A helical minibinder against a VOC domain-containing protein

A methionine, set on a helix near an aspartate from a neighbouring strand, is the landmark of this site on a VOC domain-containing protein from Actinomycetes. The binder is a helical miniprotein of 66 residues. All complexes here are computer models, and every outcome is a prediction drawn from them, not a measurement.

Target sequence: MTPLIKFTDLYHTGIVVEDVDAAKAEYSDLTGVTWGPEGEVDMPVCLPDGPTTVSFRFAYTTQGPHHLELVRQIPGTLWTVSGPGQVHHLGYWCDDVEAASAELTRRGLPLCAKIGVDDPDAAAPFVIHQARTGAYVELVDAAMRPVIFGGQS

Starting binder: DEEEEKEAEKKLLTALYKKLKKLQKKLKKELEDAEDDEEKKEIKKILKKIQKEMFIAMMALIFMEN

In silico complex, binder last:
């Protein structure tokens, strides 16, 4: 039986923070991680309230195979600082994001964001659903793997 | 020369992104004007691919190192 989301495709844990520079320094001090290039980009997203544009600032650790991602909080959206002991999301590579997202919706796990599109009906390369436990599940188009982590041969 | 190659690649990706954005605008207009369901379906399919390619190009620009 093939699972809808393969556990082995889990590639990052996301944490939303107020101060990215402080968080980078803290995790580097605690764990020895180093950070890849920072992205700061105006990104079209579709939220439950409708399409909008948000300013993302984010970075992935250079070390893997599992990465940590830091995202600057975006007030008024789901990208809010998590409570004590919480992370924001678990992110998975996904070969067919549109199909997997539709099936998550059919199973009653609501779509919370489409990232990279300004049309709610468009297929997006990144989507976020919420599991019944409350945790966010992010599906990332696997075509992004060589783009995010550079020159994968 | 590595810096020069990286800068040239950034210019190519930026130009690709701008071209794809112009095409996206054109196809969104065609979708609004389309009356046939099969035509709408085909335009939506092409828009899906363009949106994905635009996102990939944008992310590549963000993640270019050196």
């Amino acid at each position: 039986m093939t699972p809808l989301i393969k556990f082995t495709d889990l590639y990052h844990t996301g944490i939303v923070v107020e101060d990215v520079d402080a968080a980078k320094a803290e995790y580097s001090d605690l764990t020895g991680v180093t950070w890849g290039p920072e992205g700061e980009v105006d990104m079209p997203v579709c939220l439950p309230d409708g399409p909008t544009t948000v300013s993302f600032r984010f970075a992935y650790t250079t070390q893997g195979p599992h990465h940590l991602e830091l995202v600057r909080q975006i007030p008024g959206t789901l990208w809010t600082v998590s409570g004590p002991g919480q992370v924001h999301h678990l992110g998975y590579w996904c070969d067919d994001v549109e199909a997997a997202s539709a099936e998550l919706t059919r199973r009653g796990l609501p779509l919370c964001a489409k990232i990279g599109v300004d049309d709610p009906d468009a297929a997006a390369p990144f989507v976020i659903h919420q599991a019944r436990t409350g945790a966010y599940v992010e599906l990332v188009d696997a075509a992004m793997r060589p783009v995010i982590f550079g020159g994968q041969s | 020369d590595e810096e020069e190659e990286k800068e040239a690649e950034k210019k190519l990706l930026t130009a690709l992104y701008k071209k794809l954005k112009k095409l996206q605008k054109k196809l969104k207009k065609e979708l609004e004007d389309a009356e046939d369901d099969e035509e709408k379906k085909e335009i939506k399919k092409i828009l899906k691919k363009i949106q994905k390619e635009m996102f990939i190009a944008m992310m590549a620009l963000i993640f270019m190192e050196n």

Each candidate is made from the best design so far, the incumbent, and replaces it only by improving on it. The starting binder has no reliably modelled position on the target.

The first candidate carries Lys48Arg and Phe55Tyr, both in the binder's second helix, and its predicted binding is stronger. A defined complex appears, in which Arg48 forms a salt bridge with target Glu98. Tyr55 lies against target Ala123, Ala124, Pro125, Asp141 and Met144, and hydrogen-bonds to Asp141, as phenylalanine's ring cannot. Neither mutation can be credited separately, and both pass into the new incumbent.

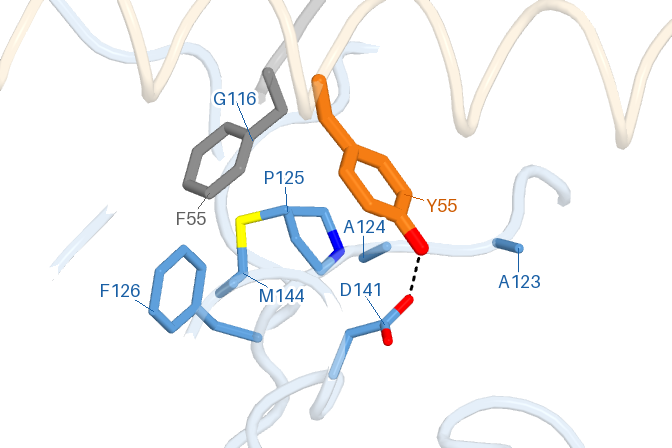
Phe55Tyr near target Pro125, Asp141 and Met144, with the old side chain gray, the new one orange and target residues blue. Each close-up shows one of several predicted models, with close polar atoms joined by dashes; the text follows the consensus of the predictions, so the two can differ.

Lys52Ser is predicted to be harmful. The binder's lysine forms a salt bridge with target Asp141, whereas the serine variant has no dependable pose. Serine is short and uncharged, so loss of that pairing is the likely cause.

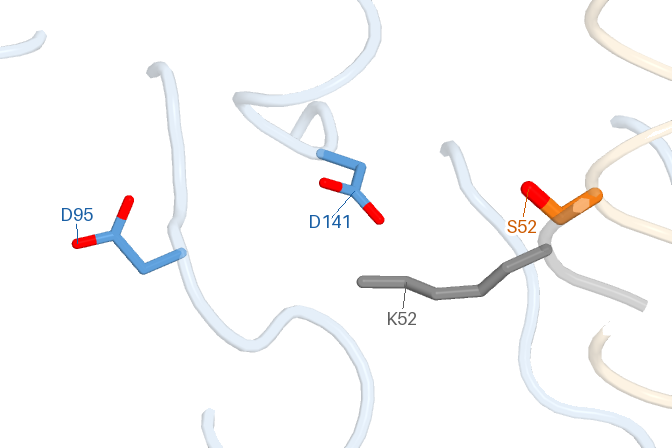
Lys52Ser with target Asp95 and Asp141.

Tyr55Ala leaves predicted affinity about the same. Alanine keeps only the contact with target Pro125, giving up the hydrogen bond and the ring's other packing. The contacts do not explain why this costs so little, but they evidently overstate the need for tyrosine. The incumbent retains Tyr55.

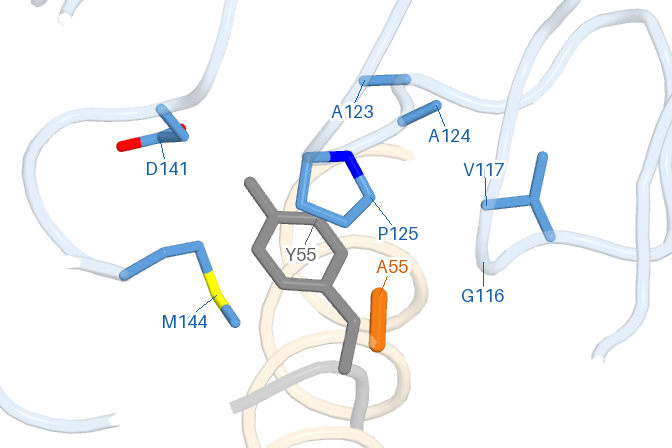
Tyr55Ala with target Ala123, Pro125, Asp141 and Met144.

With Tyr55Glu and Met59Ile together, predicted affinity falls sharply. Binder Met59 ordinarily rests on target Met43, Phe126 and Met144, and the variant loses its defined placement. Glutamate could repel target Asp141, and branched isoleucine may fit where methionine does only with difficulty; this pair alone cannot apportion the damage.

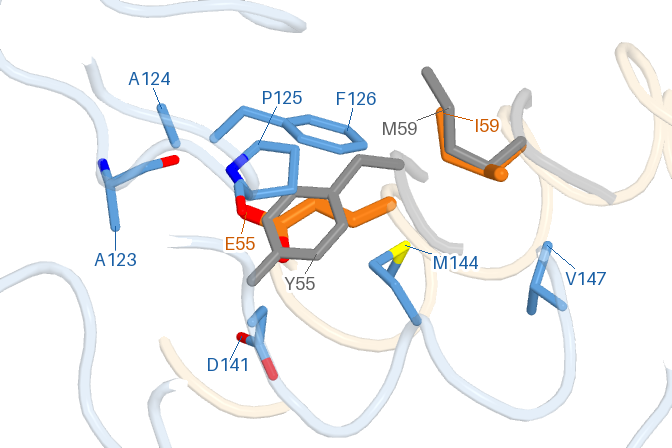
Tyr55Glu and Met59Ile with target Phe126, Asp141 and Met144.

Gln51Arg comes out behind in the prediction. The binder's glutamine sits against Ala122 in a target loop, and with arginine the model settles on no clear complex. Acidic residues in that loop might seem to invite a positive charge, but the longer side chain may be hard to accommodate.

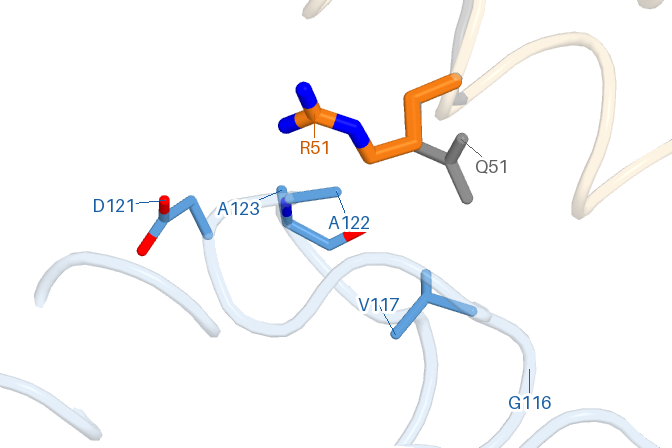
Gln51Arg, overlaid on the earlier design's pose, with target Asp121, Ala122 and Ala123.

Predicted binding is weaker with Tyr55Ile. The tyrosine's packing and hydrogen bond give way to an uncertain pose. Since alanine is tolerated, their loss is an insufficient explanation; more plausibly, branched bulk sits badly where a flat ring or a methyl group fits.

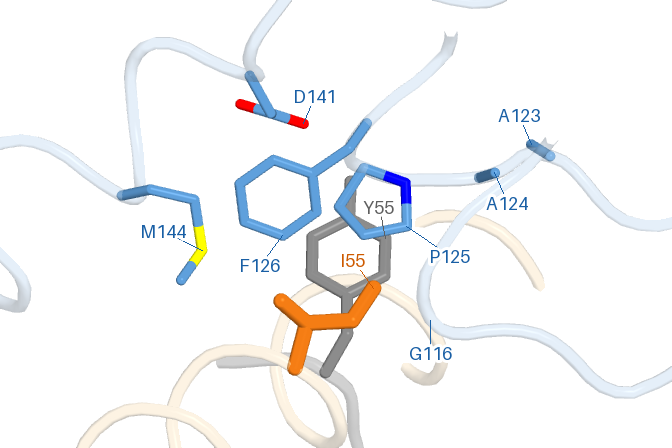
Tyr55Ile with target Ala124, Pro125, Asp141 and Met144.

The combination of Gln51His and Lys52Asn falls far behind in the prediction. It replaces the binder residues that meet target Ala122 and Asp141, and no trustworthy complex results. Asparagine, like serine, cannot supply the salt bridge, while the histidine's share of the loss is unknown.

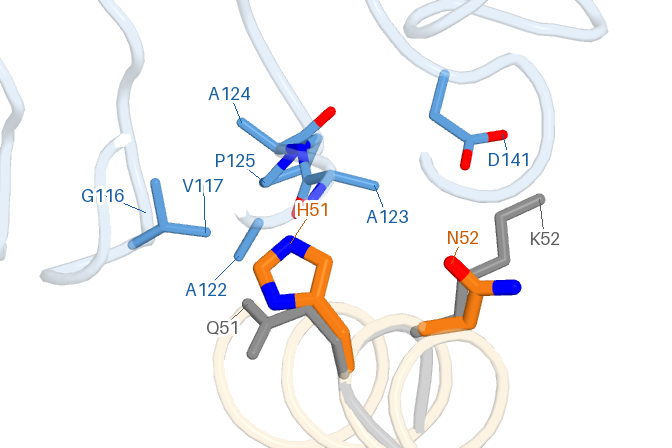
Gln51His and Lys52Asn, overlaid on the earlier design's pose, with target Ala122 and Asp141.

Ile56Phe with Met59Ser lowers predicted affinity. Both original binder residues touch target Met144, and the variant cannot be placed with confidence. Serine withdraws nonpolar surface from the patch around target Met43 and Phe126, and phenylalanine may crowd its surroundings; either could be responsible.

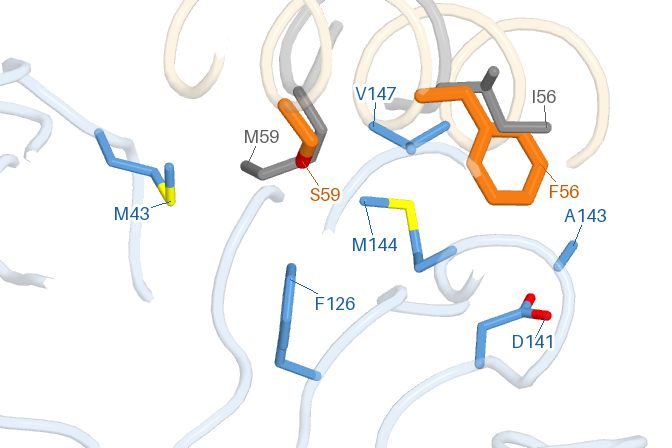
Ile56Phe and Met59Ser with target Met43, Phe126 and Met144.

Tyr55Glu on its own is predicted to be harmful. The pose becomes unreliable, perhaps because a carboxylate replaces a hydrogen-bond donor beside target Asp141. The loss is smaller than with Met59Ile added, suggesting that isoleucine at binder position 59 carries its own penalty.

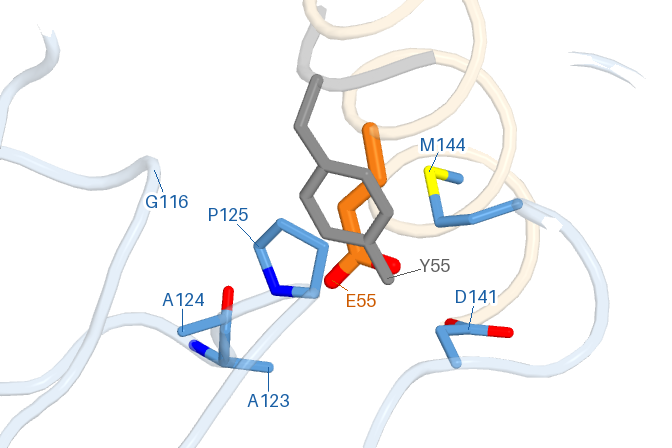
Tyr55Glu with target Pro125, Asp141 and Met144.

Ile56Val and Ile62Leu are together predicted to be harmless. Binder Val56 still meets target Met144, and Leu62 keeps target Val41 while exchanging Met43 for Phe58. These positions appear to tolerate modest changes of aliphatic shape. With no gain, neither mutation is kept.

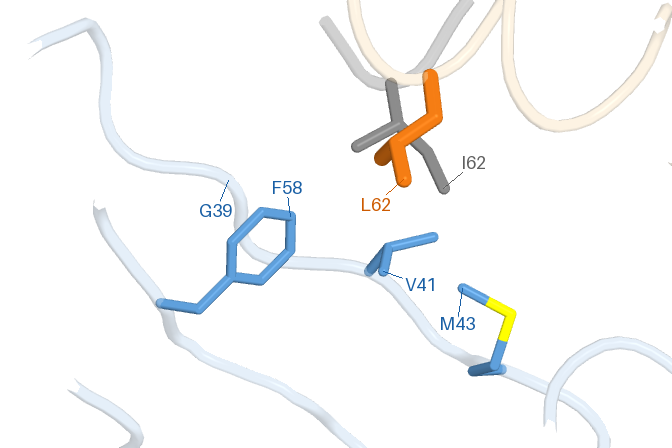
Ile62Leu with target Val41, Met43 and Phe58.

Phe63Trp comes out level in the prediction. Near the end of the binder's second helix, Phe63 lies against target Phe58, Tyr60, Val147 and Ile148, and tryptophan preserves these contacts except for Tyr60. This hydrophobic surface seems to accept a larger ring without rewarding it, so phenylalanine stays.

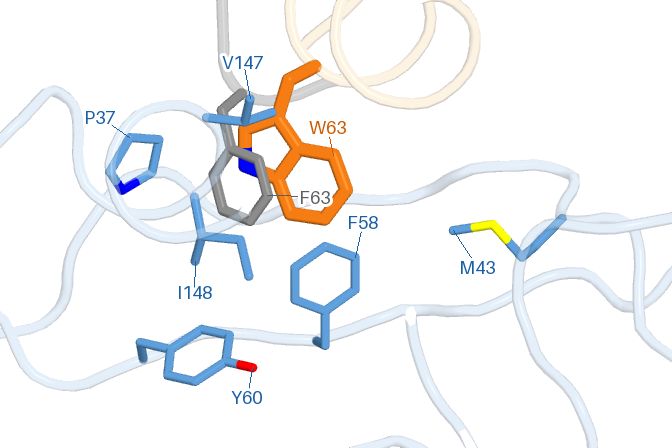
Phe63Trp with target Phe58, Tyr60, Val147 and Ile148.

For Lys28Gln with Phe63Tyr, predicted binding is weaker. Lys28, in the binder's first helix, has a salt bridge to target Asp119 that neutral glutamine cannot reproduce, and tyrosine brings a hydroxyl to a largely nonpolar patch. Either change could account for the poorly defined complex.

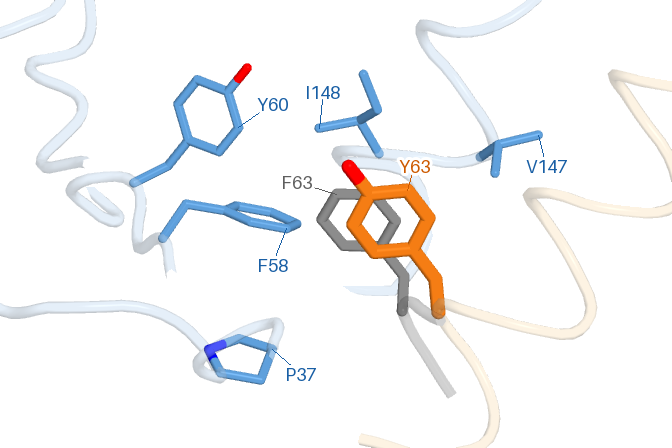
Phe63Tyr with target Pro37, Phe58, Val147 and Ile148.

Predicted affinity also falls when Met59Ala accompanies Phe63Tyr. Again there is no settled pose. Alanine is probably too short to cover target Met43, Phe126 and Met144 as methionine does. Tyr63 now features in both of these weaker pairs, which makes it suspect without isolating its effect.

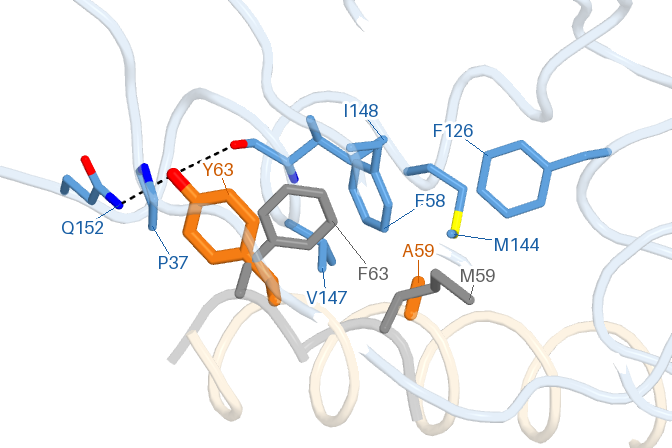
Met59Ala and Phe63Tyr with target Phe58, Phe126, Met144 and Ile148.

Tyr55Leu comes out behind in the prediction. The tyrosine's contacts around target Pro125 and Asp141 are replaced by no stable arrangement. Leucine thus behaves like isoleucine, supporting the inference that shape matters more than hydrophobicity here.

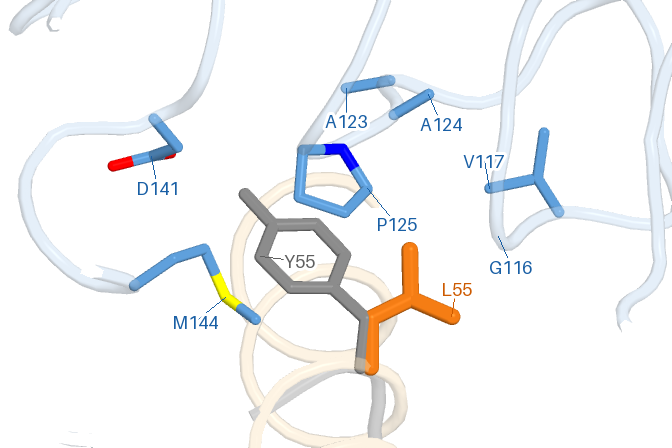
Tyr55Leu with target Ala124, Pro125, Asp141 and Met144.

Gln51Glu is predicted to be helpful. Glutamate retains the contact with target Ala122 and adds a hydrogen bond to the backbone of Ala123. A carboxylate is a good acceptor for a backbone NH, and this benefit apparently outweighs the like charge of nearby target Asp119. This candidate becomes the incumbent.

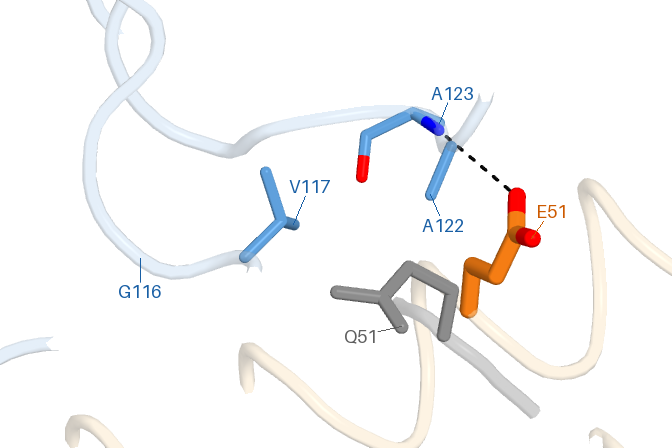
Gln51Glu with target Gly116, Val117, Ala122 and Ala123.

Lys6Arg with Arg48Asn leaves predicted binding essentially unchanged. Binder position 6, in the first helix, makes no lasting contact in either form. Asn48 loses the salt bridge to target Glu98 and only grazes Glu98 and Ala123. Elsewhere, binder Lys21 loses target Asp118 and binder Met58 loses Pro44 and Gly116, while binder Ile56 gains Ala143 and Met59 gains Gly116. The Glu98 bridge therefore looks dispensable in this setting. Neither mutation is adopted.

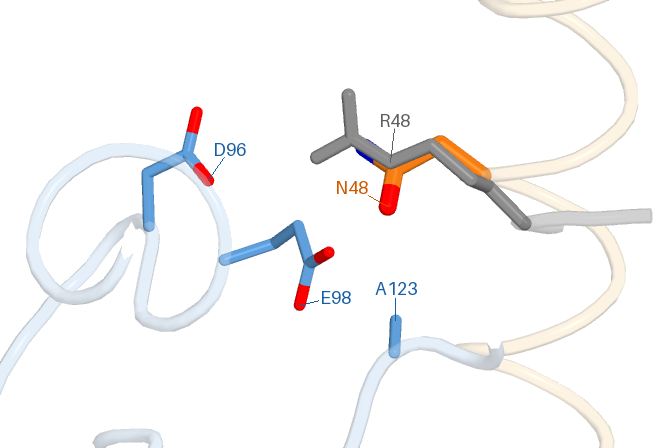
Arg48Asn with target Asp96, Glu98 and Ala123.

With Met59Phe and Ala60Ser, predicted binding is much stronger. Binder Phe59 keeps target Met43, Phe126 and Met144 and extends to Gly116 and Pro125, although binder Ile56 leaves Met144 and Ile62 leaves Met43. Ser60, like the alanine before it, merely brushes target Val147. A broad, rigid ring filling the hydrophobic patch is the likelier explanation, but the mutations are not tested apart. Both enter the incumbent.

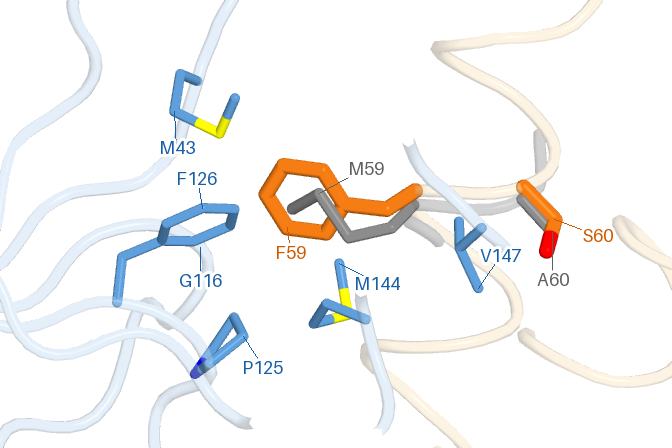
Met59Phe and Ala60Ser with target Met43, Pro125, Phe126, Met144 and Val147.

Glu51Gln with Phe59Leu makes predicted affinity fall steeply. Binder Gln51 loses the backbone hydrogen bond and scarcely reaches target Ala122 and Ala123. Leu59 retains the ring's other partners but not target Gly116, and binder Tyr55 slips off Ala123. Undoing a helpful mutation probably explains part of the drop, and the smaller side chain at 59 may add to it. The incumbent stands.

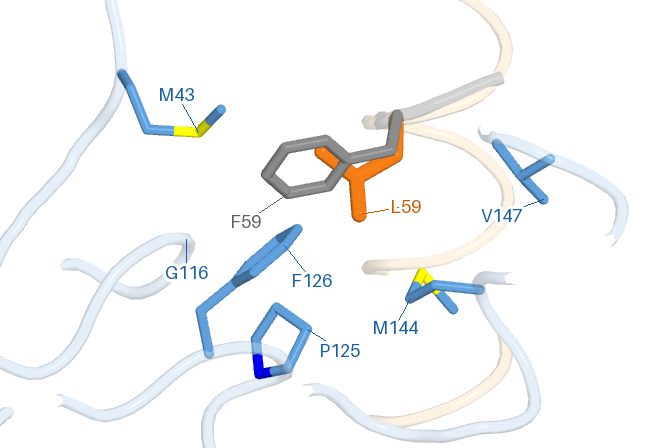
Phe59Leu with target Met43, Gly116, Pro125, Phe126 and Met144.

The best design overall carries Lys48Arg, Gln51Glu, Phe55Tyr, Met59Phe and Ala60Ser. It has a confidently modelled interface and is predicted to bind far more strongly than the starting binder.

Final binder: DEEEEKEAEKKLLTALYKKLKKLQKKLKKELEDAEDDEEKKEIKKILRKIEKEMYIAMFSLIFMEN

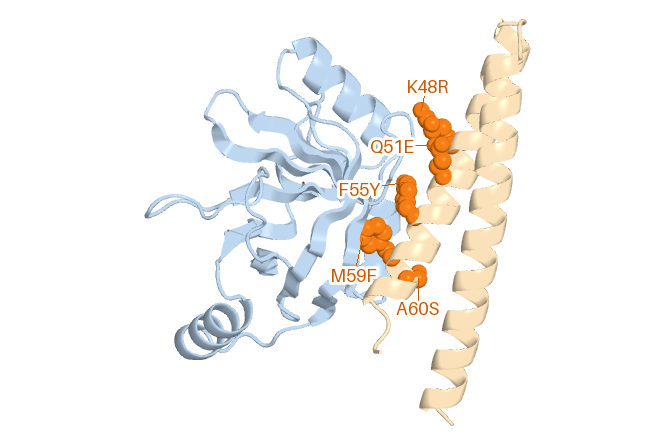
The final complex, with the target pale blue, the binder pale orange and side chains that differ from the start as orange spheres.

The predictions favor a binder that lays a hydrophobic helical face across this site, with phenylalanine at position 59 against target Met43, Pro125, Phe126 and Met144. Around it, binder position 63 suits phenylalanine or tryptophan near target Phe58 and Ile148, positions 56 and 62 accept similar aliphatic residues, and binder Met58 covers target Pro44 and Gly116. Position 55 takes tyrosine or, surprisingly, alanine.

Among polar contacts, the clearest predicted preferences are lysine at binder position 52, paired with target Asp141, and glutamate at 51, bonded to the backbone of target Ala123. Binder Lys21, Lys28 and Arg48 meet target Asp118, Asp119 and Glu98, though the Lys21 and Arg48 bridges can be lost at little predicted cost.

The predictions disfavor arginine at binder position 51, short neutral residues at 52, and glutamate, isoleucine or leucine at 55. Small or branched aliphatic residues at 59, serine at 59 and tyrosine at 63 also look unfavorable, though that evidence comes only from paired mutations.